Biochemist: This site on a Leptospira VapC family toxin, from a type II toxin-antitoxin system, mixes greasy side chains with charged ones and an exposed strand edge. How can an 80-residue minibinder cover the hydrophobic surface while satisfying the polar groups around it?

The target is: MNYLIDTHCILWCISDPEKLSKNVLKIIENSSNRIIVSSISLWEIALKIRLKKLEISGFKEENIPELLTKMNIEIMDFSGDEAILFSKFELLDHKDPFDLFLIYLSIKRNYTLISRDSVISKMKLKGFKTIW

The starting binder is: SLADEGERRYEERLAAGETNPNDWILYLVVRQARYLQRQAARRPTPRVLRQIERRERIIRDLLYGPQDPELNRPARVRWR

The predicted pose of the binder on its target:
Amino acid sequence: MNYLIDTHCILWCISDPEKLSKNVLKIIENSSNRIIVSSISLWEIALKIRLKKLEISGFKEENIPELLTKMNIEIMDFSGDEAILFSKFELLDHKDPFDLFLIYLSIKRNYTLISRDSVISKMKLKGFKTIW
Amino acid sequence: SLADEGERRYEERLAAGETNPNDWILYLVVRQARYLQRQAARRPTPRVLRQIERRERIIRDLLYGPQDPELNRPARVRWR
Repeated sequence: MNYLIDTHCILWCISDPEKLSKNVLKIIENSSNRIIVSSISLWEIALKIRLKKLEISGFKEENIPELLTKMNIEIMDFSGDEAILFSKFELLDHKDPFDLFLIYLSIKRNYTLISRDSVISKMKLKGFKTIW
Repeated sequence: SLADEGERRYEERLAAGETNPNDWILYLVVRQARYLQRQAARRPTPRVLRQIERRERIIRDLLYGPQDPELNRPARVRWR
């Protein structure tokens, strides 16, 4: 009952909840589930804003942690060992390093990854679980 | 109830064609509260009751508390 949400889903939870599937909404509504955001996704948001590859309005990026807490969504850090051992994670067919790291963390922590991305959902990896 | 009031507020905002982050948070927290209320109707444990109280405080703040004007505007996210 531990779910890791990807970076797009974080932003949709705040700005475009209609883009969340009915299944994902039911998961978030169920208060017995742990809904988790990795701090790497918050860093990705910050990086993409800095690079002008992501624009947000109607809220500020510094509001995101408080908004997530109000939604009962937990922000979780990863350890230095988790970070460096990503070098041994062998998934060479995907180019987005943030997606790769989220997939890796979900396997390492035994979380189910919530992602709309069809490329991610089609991956066949040992210990990898995904839902939409 | 607070959940009923919250739902009415969200539906009014949605029908007006404009929602903002506070409106969506209200909607989601109302649904979480209803889930917990159904759970309490079956098994009213102290933990479940405290979780209901937490959601009701958030709903009350969104309905009647001070508003952050930054969060009362339509949200937009654009990837490039």

Structural biologist: All structures and binding outcomes here are computed predictions, with no experimental measurement behind them. The binder lays its second helix across target Ile14, Leu67 and Met71, and pairs its terminal strand with the target's strand edge. Each variant is compared with the parent sequence, the best so far, and only improvements are carried forward.

Biochemist: What does p.Gln32Tyr + p.Arg78His do to the binder?

Structural biologist: The predicted effect is strongly negative. In the second helix, Gln32 hydrogen-bonds to the backbone of target Ile28 and Met71; tyrosine loses those bonds and rests against target Ser31 and Asn72. His78 preserves the strand pairing, so suspicion falls on position 32.

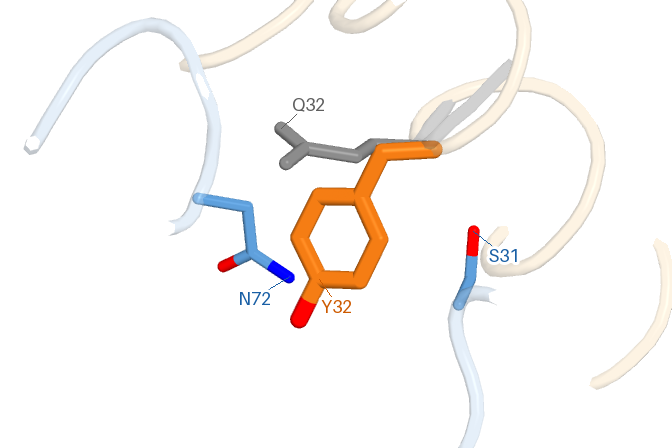
The p.Gln32Tyr swap, with the old side chain overlaid in gray, the new one in orange, and target Ser31 and Asn72 in blue. Dashes in these pictures mark polar contacts in a single prediction; only those that persist from model to model count as bonds in the text.

Biochemist: And p.Arg55Leu + p.Arg78Lys?

Structural biologist: This variant is expected to be a weaker binder. Arg55, in the third helix, hydrogen-bonds to target Ser31 and Asn72, which leucine cannot do. Lys78 keeps the backbone bond to target Glu55, making position 55 the likelier cause.

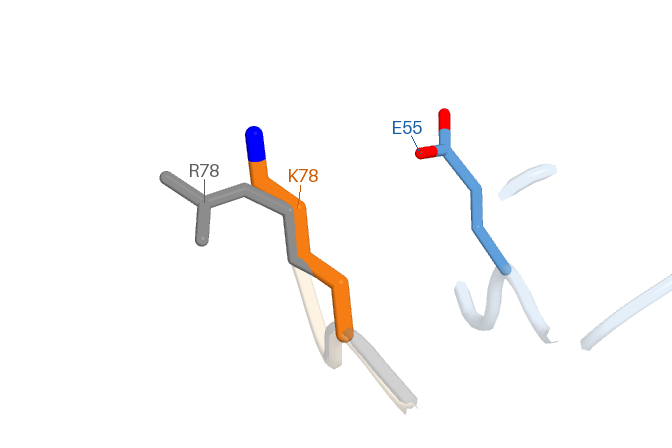
The p.Arg78Lys swap beside target Glu55.

Biochemist: What about p.Gln32Arg + p.Ala33Leu?

Structural biologist: Its predicted effect is negative. Arg32 touches target Asn72 but fails to reproduce glutamine's backbone bonds, suggesting that polarity alone is insufficient. Neither residue at binder position 33 makes lasting contact.

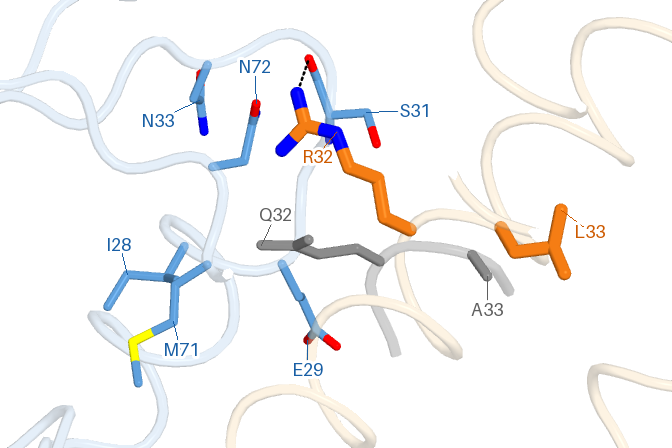
The p.Gln32Arg + p.Ala33Leu swaps near target Ile28, Met71 and Asn72.

Biochemist: How does p.Arg31Ala + p.Arg78Val fare?

Structural biologist: Predicted binding is about unchanged. Ala31 gives up a salt bridge to target Glu29, though binder Tyr27 gains a possibly compensating hydrogen bond there. Val78 still pairs with target Glu55, since that bond uses only backbone atoms.

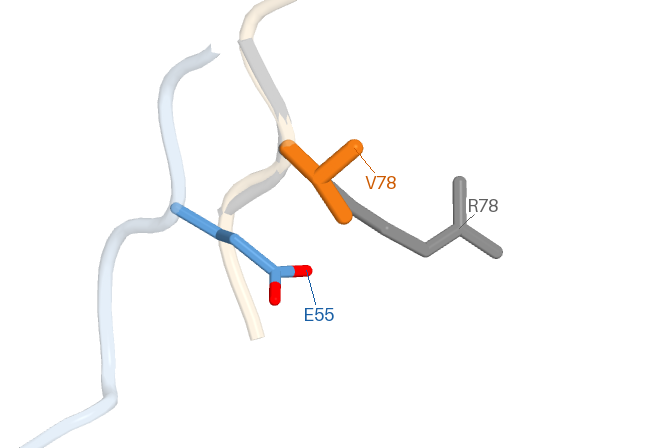
The p.Arg78Val swap beside target Glu55.

Biochemist: And p.Ile25Trp?

Structural biologist: A much weaker binder is expected. Ile25, in the second helix, sits against target Leu67 and Met71. Tryptophan also reaches target Lys70, but binder Pro21 loses target Phe59, so the bulky ring may disturb how the helix sits.

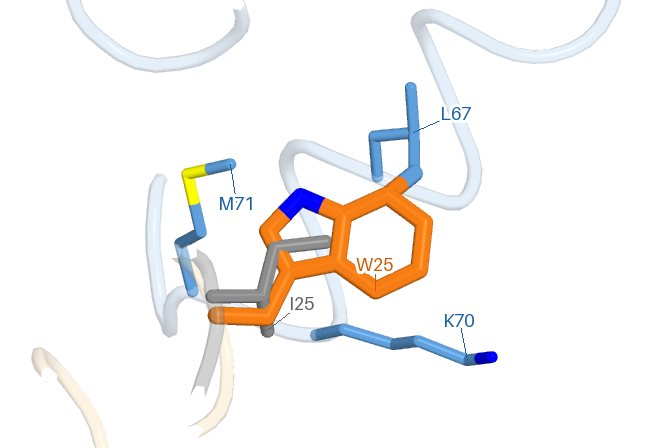
The p.Ile25Trp swap among target Leu67, Lys70 and Met71.

Biochemist: What comes of p.Glu70Ile + p.Arg80Val?

Structural biologist: The predicted effect is neutral. These loop positions lose salt bridges to target Lys60 and Glu55, respectively, but still touch both residues. Ile70 adds contact with target Phe59, and Val80 retains the backbone bond to target Lys53. The charges appear replaceable.

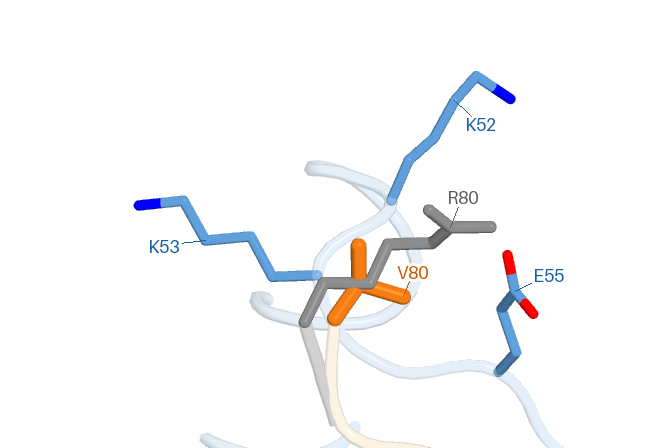
The p.Arg80Val swap near target Lys52, Lys53 and Glu55.

Biochemist: What happens with p.Pro21Ala?

Structural biologist: The predicted effect is positive, and this becomes the parent sequence. Alanine only grazes target Ile14 and Phe59, where proline nestled, but binder Tyr27 and Leu28 now meet target Pro17. Perhaps the smaller residue lets the second helix settle differently.

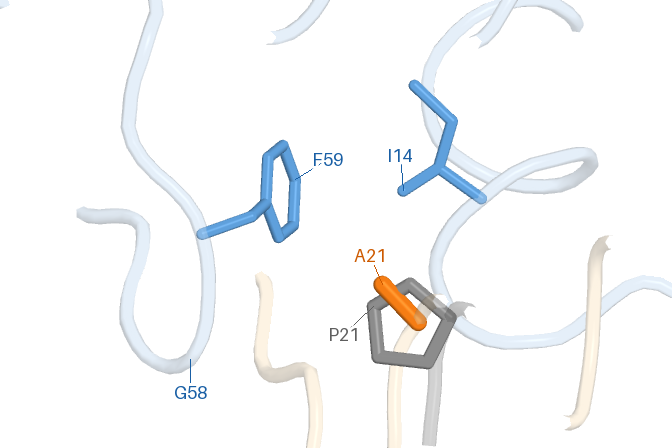
The p.Pro21Ala swap beside target Ile14, Gly58 and Phe59.

Biochemist: And p.Ala21Pro + p.Tyr27Glu?

Structural biologist: That is expected to be a weaker binder. Proline returns to target Ile14, while Glu27 loses the contact that tyrosine's ring makes with target Pro17. Undoing the alanine swap probably contributes, but the two effects cannot be separated.

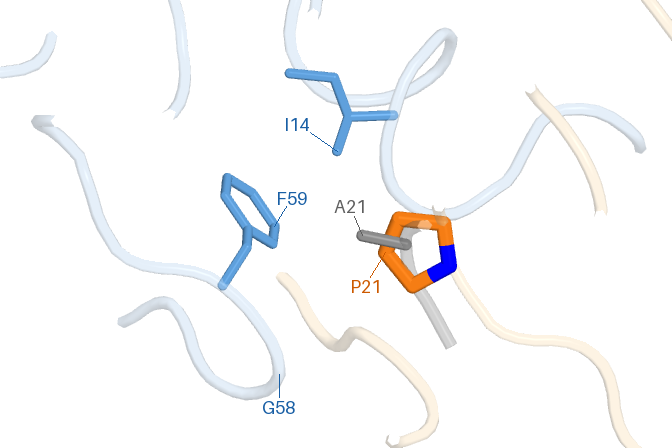
The p.Ala21Pro swap beside target Ile14, Gly58 and Phe59.

Biochemist: What does p.Gln32Tyr do alone?

Structural biologist: It has a large negative predicted effect. Tyrosine gains a hydrogen bond to target Asn72 but again forfeits those to the backbone of target Ile28 and Met71. Binder Arg54 also loses its bond to target Thr69. Glutamine's slim amide seems to fit these backbone groups in a way the ring cannot.

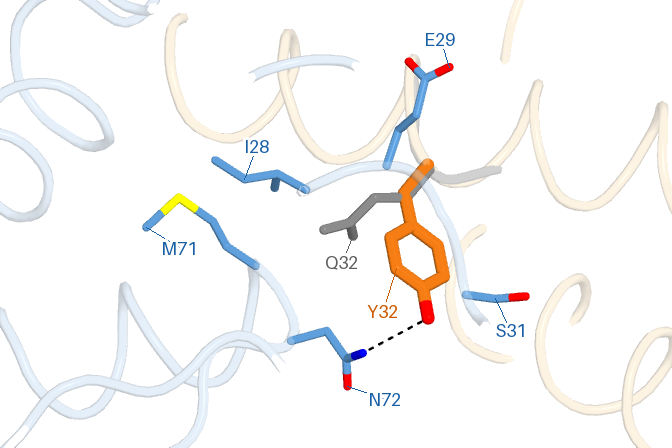
The p.Gln32Tyr swap among target Ile28, Glu29, Ser31, Met71 and Asn72.

Biochemist: How about p.Leu14Arg + p.Ile25Val?

Structural biologist: A stronger binder is expected, so both swaps join the parent sequence. In the first helix, Leu14 hardly reaches target Glu18, whereas arginine forms a salt bridge with it. The smaller Val25 keeps target Met71 and trades Leu67 for Lys70. The charge pair is a plausible explanation, though either swap could contribute.

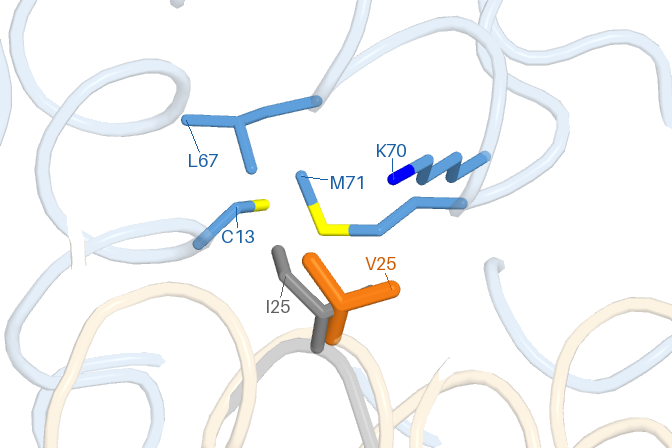
The p.Ile25Val swap near target Cys13, Leu67, Lys70 and Met71.

Biochemist: And p.Trp24Asn + p.Tyr35Val?

Structural biologist: Here the predicted effect is positive, and both second-helix swaps are carried forward. Asn24 keeps tryptophan's contacts with target Ile14, Ser15 and Pro17, and hydrogen-bonds to the backbone of Ile14 as well as Ser15. Val35 stays against target Glu29 but loses a hydrogen bond to Asn30. Binder Tyr10 also gains a bond to target Glu18. A compact amide may suit that stretch of backbone, but neither swap is tested alone.

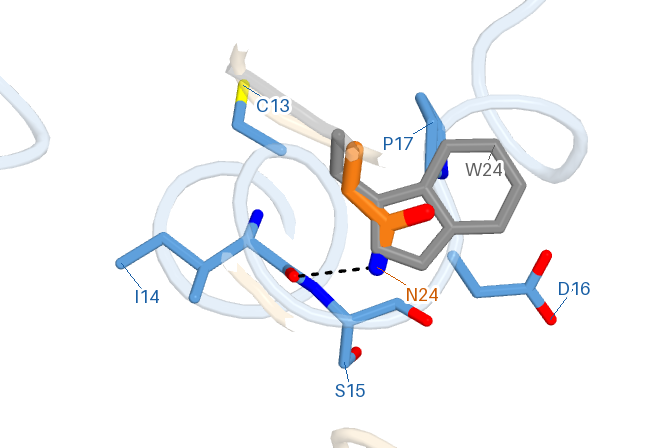
The p.Trp24Asn swap beside target Ile14, Ser15 and Pro17.

Biochemist: What does p.Glu70Met + p.Arg80Tyr do?

Structural biologist: Expected binding stays about level. Met70 lies against target Lys60, as glutamate does. Tyr80 keeps the backbone pairing with target Lys53 and replaces the salt bridge to target Glu55 with a hydrogen bond. Both positions again look tolerant.

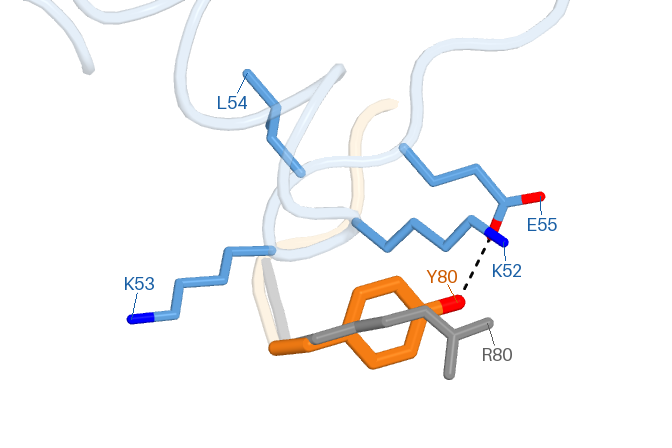
The p.Arg80Tyr swap near target Lys53, Leu54 and Glu55.

Biochemist: What about p.Leu28Arg + p.Arg55Met?

Structural biologist: The predicted effect is negative. Leu28 covers target Cys13, Pro17 and Met71; arginine leaves the first two and forms a salt bridge with target Glu29. Met55 loses target Asn72, and binder Tyr10 and Arg14 lose their bonds to target Glu18. A charge may suit this greasy patch poorly, though position 55 could share the blame.

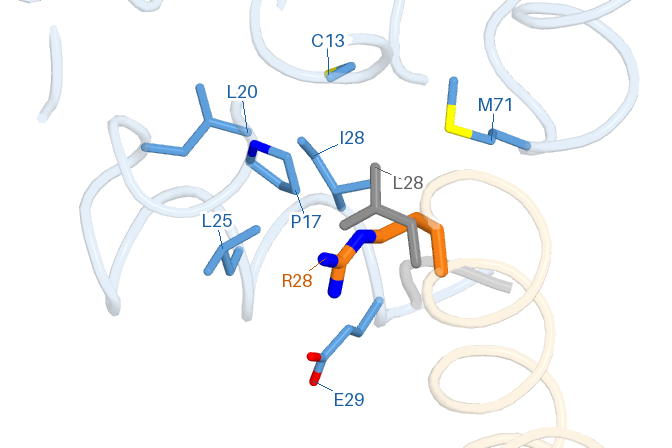
The p.Leu28Arg swap among target Cys13, Pro17, Ile28, Glu29 and Met71.

Biochemist: And p.Val25Phe?

Structural biologist: This is expected to be a far weaker binder. In the current parent sequence, valine touches target Leu67 and Met71. Phenylalanine exchanges Leu67 for Lys70, while binder Val29 and Ile58 lose their contacts with target Met71 and Lys70. As with tryptophan, the space seems too tight for an aromatic ring.

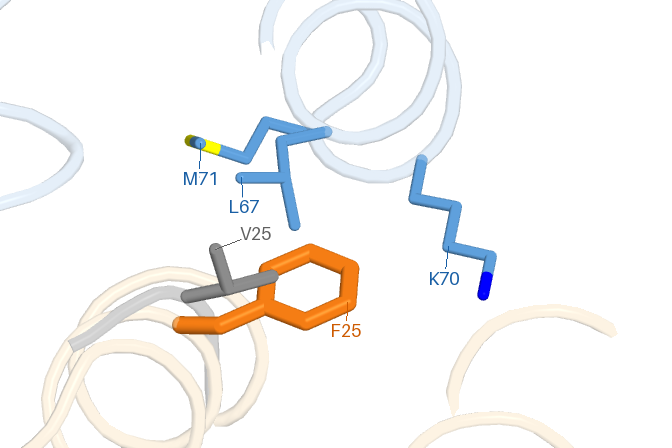
The p.Val25Phe swap among target Leu67, Lys70 and Met71.

Biochemist: How does p.Arg31Tyr + p.Ala75Met fare?

Structural biologist: Its predicted effect is sharply negative. Tyr31 loses contact with target Leu25 and the salt bridge to Glu29. Just before the binder's strand, Met75 adds target Ile14 and Gly58 to alanine's contacts with Ser15 and Phe59. The Ala31 variant tolerates losing that bridge, so crowding at 75 is plausible, but the contacts do not settle it.

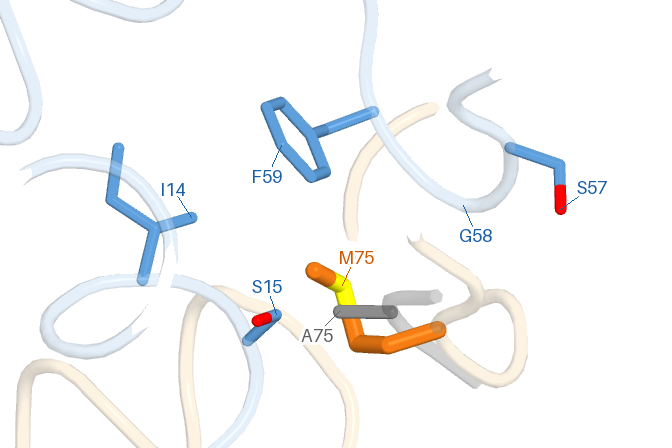
The p.Ala75Met swap near target Ile14, Ser15, Gly58 and Phe59.

Biochemist: What happens with p.Thr19Tyr + p.Arg55Ser?

Structural biologist: Weaker binding is predicted. At loop position 19, threonine only brushes target Ser15, and tyrosine does little more. Serine at 55 loses target Asn72, probably because it is too short to reach.

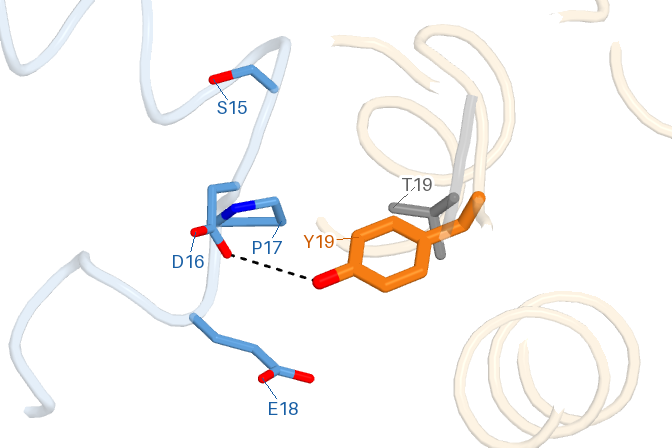
The p.Thr19Tyr swap near target Ser15, Asp16, Pro17 and Glu18.

Biochemist: And p.Val35Ser + p.Ile58Arg?

Structural biologist: No appreciable change is predicted. Ser35 touches target Glu29, as valine does. In the third helix, Arg58 keeps contact with target Lys70 and adds hydrogen bonds to the backbone of Thr69 and Lys70. Hydrophobic contacts lost at binder Val25 and Val29 may offset that gain.

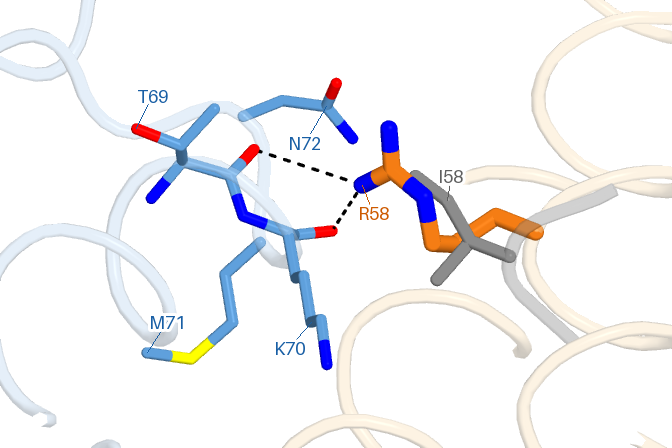
The p.Ile58Arg swap beside target Thr69, Lys70, Met71 and Asn72.

Biochemist: Which sequence comes out best overall?

Structural biologist: The one carrying p.Leu14Arg + p.Pro21Ala + p.Trp24Asn + p.Ile25Val + p.Tyr35Val, which is expected to be a much stronger binder than the start.

Its sequence is: SLADEGERRYEERRAAGETNANDNVLYLVVRQARVLQRQAARRPTPRVLRQIERRERIIRDLLYGPQDPELNRPARVRWR

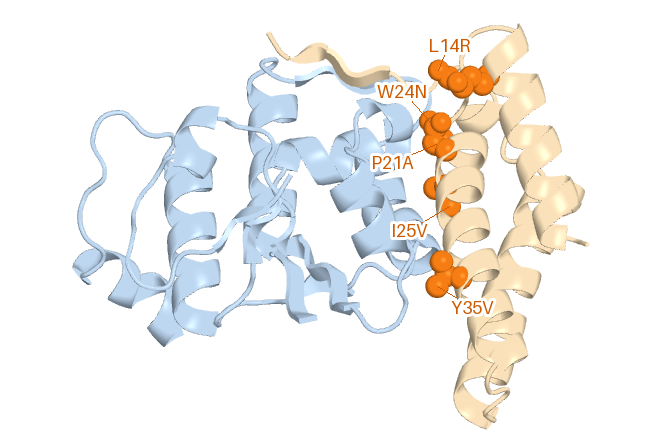
The whole final complex, with the target in pale blue, the binder in pale orange, and side chains that differ from the start as orange spheres.

Biochemist: So what does this target want from a binder?

Structural biologist: The predictions favor a second helix with alanine at 21, a modest aliphatic residue at 25, leucine at 28, and glutamine at 32 to bond with the target's backbone. Asn24 and Arg14 are favored too, though only on the evidence of paired swaps, as is keeping Arg55 near target Asn72. The terminal strand pairs through its backbone, with Val77 and Trp79, neither varied here, against target Leu11. Binder positions 35, 58, 70, 78 and 80 appear more permissive. The predictions argue against aromatic rings at 25 and tyrosine or arginine at 32, and less certainly against charge at 28 or bulk at 75.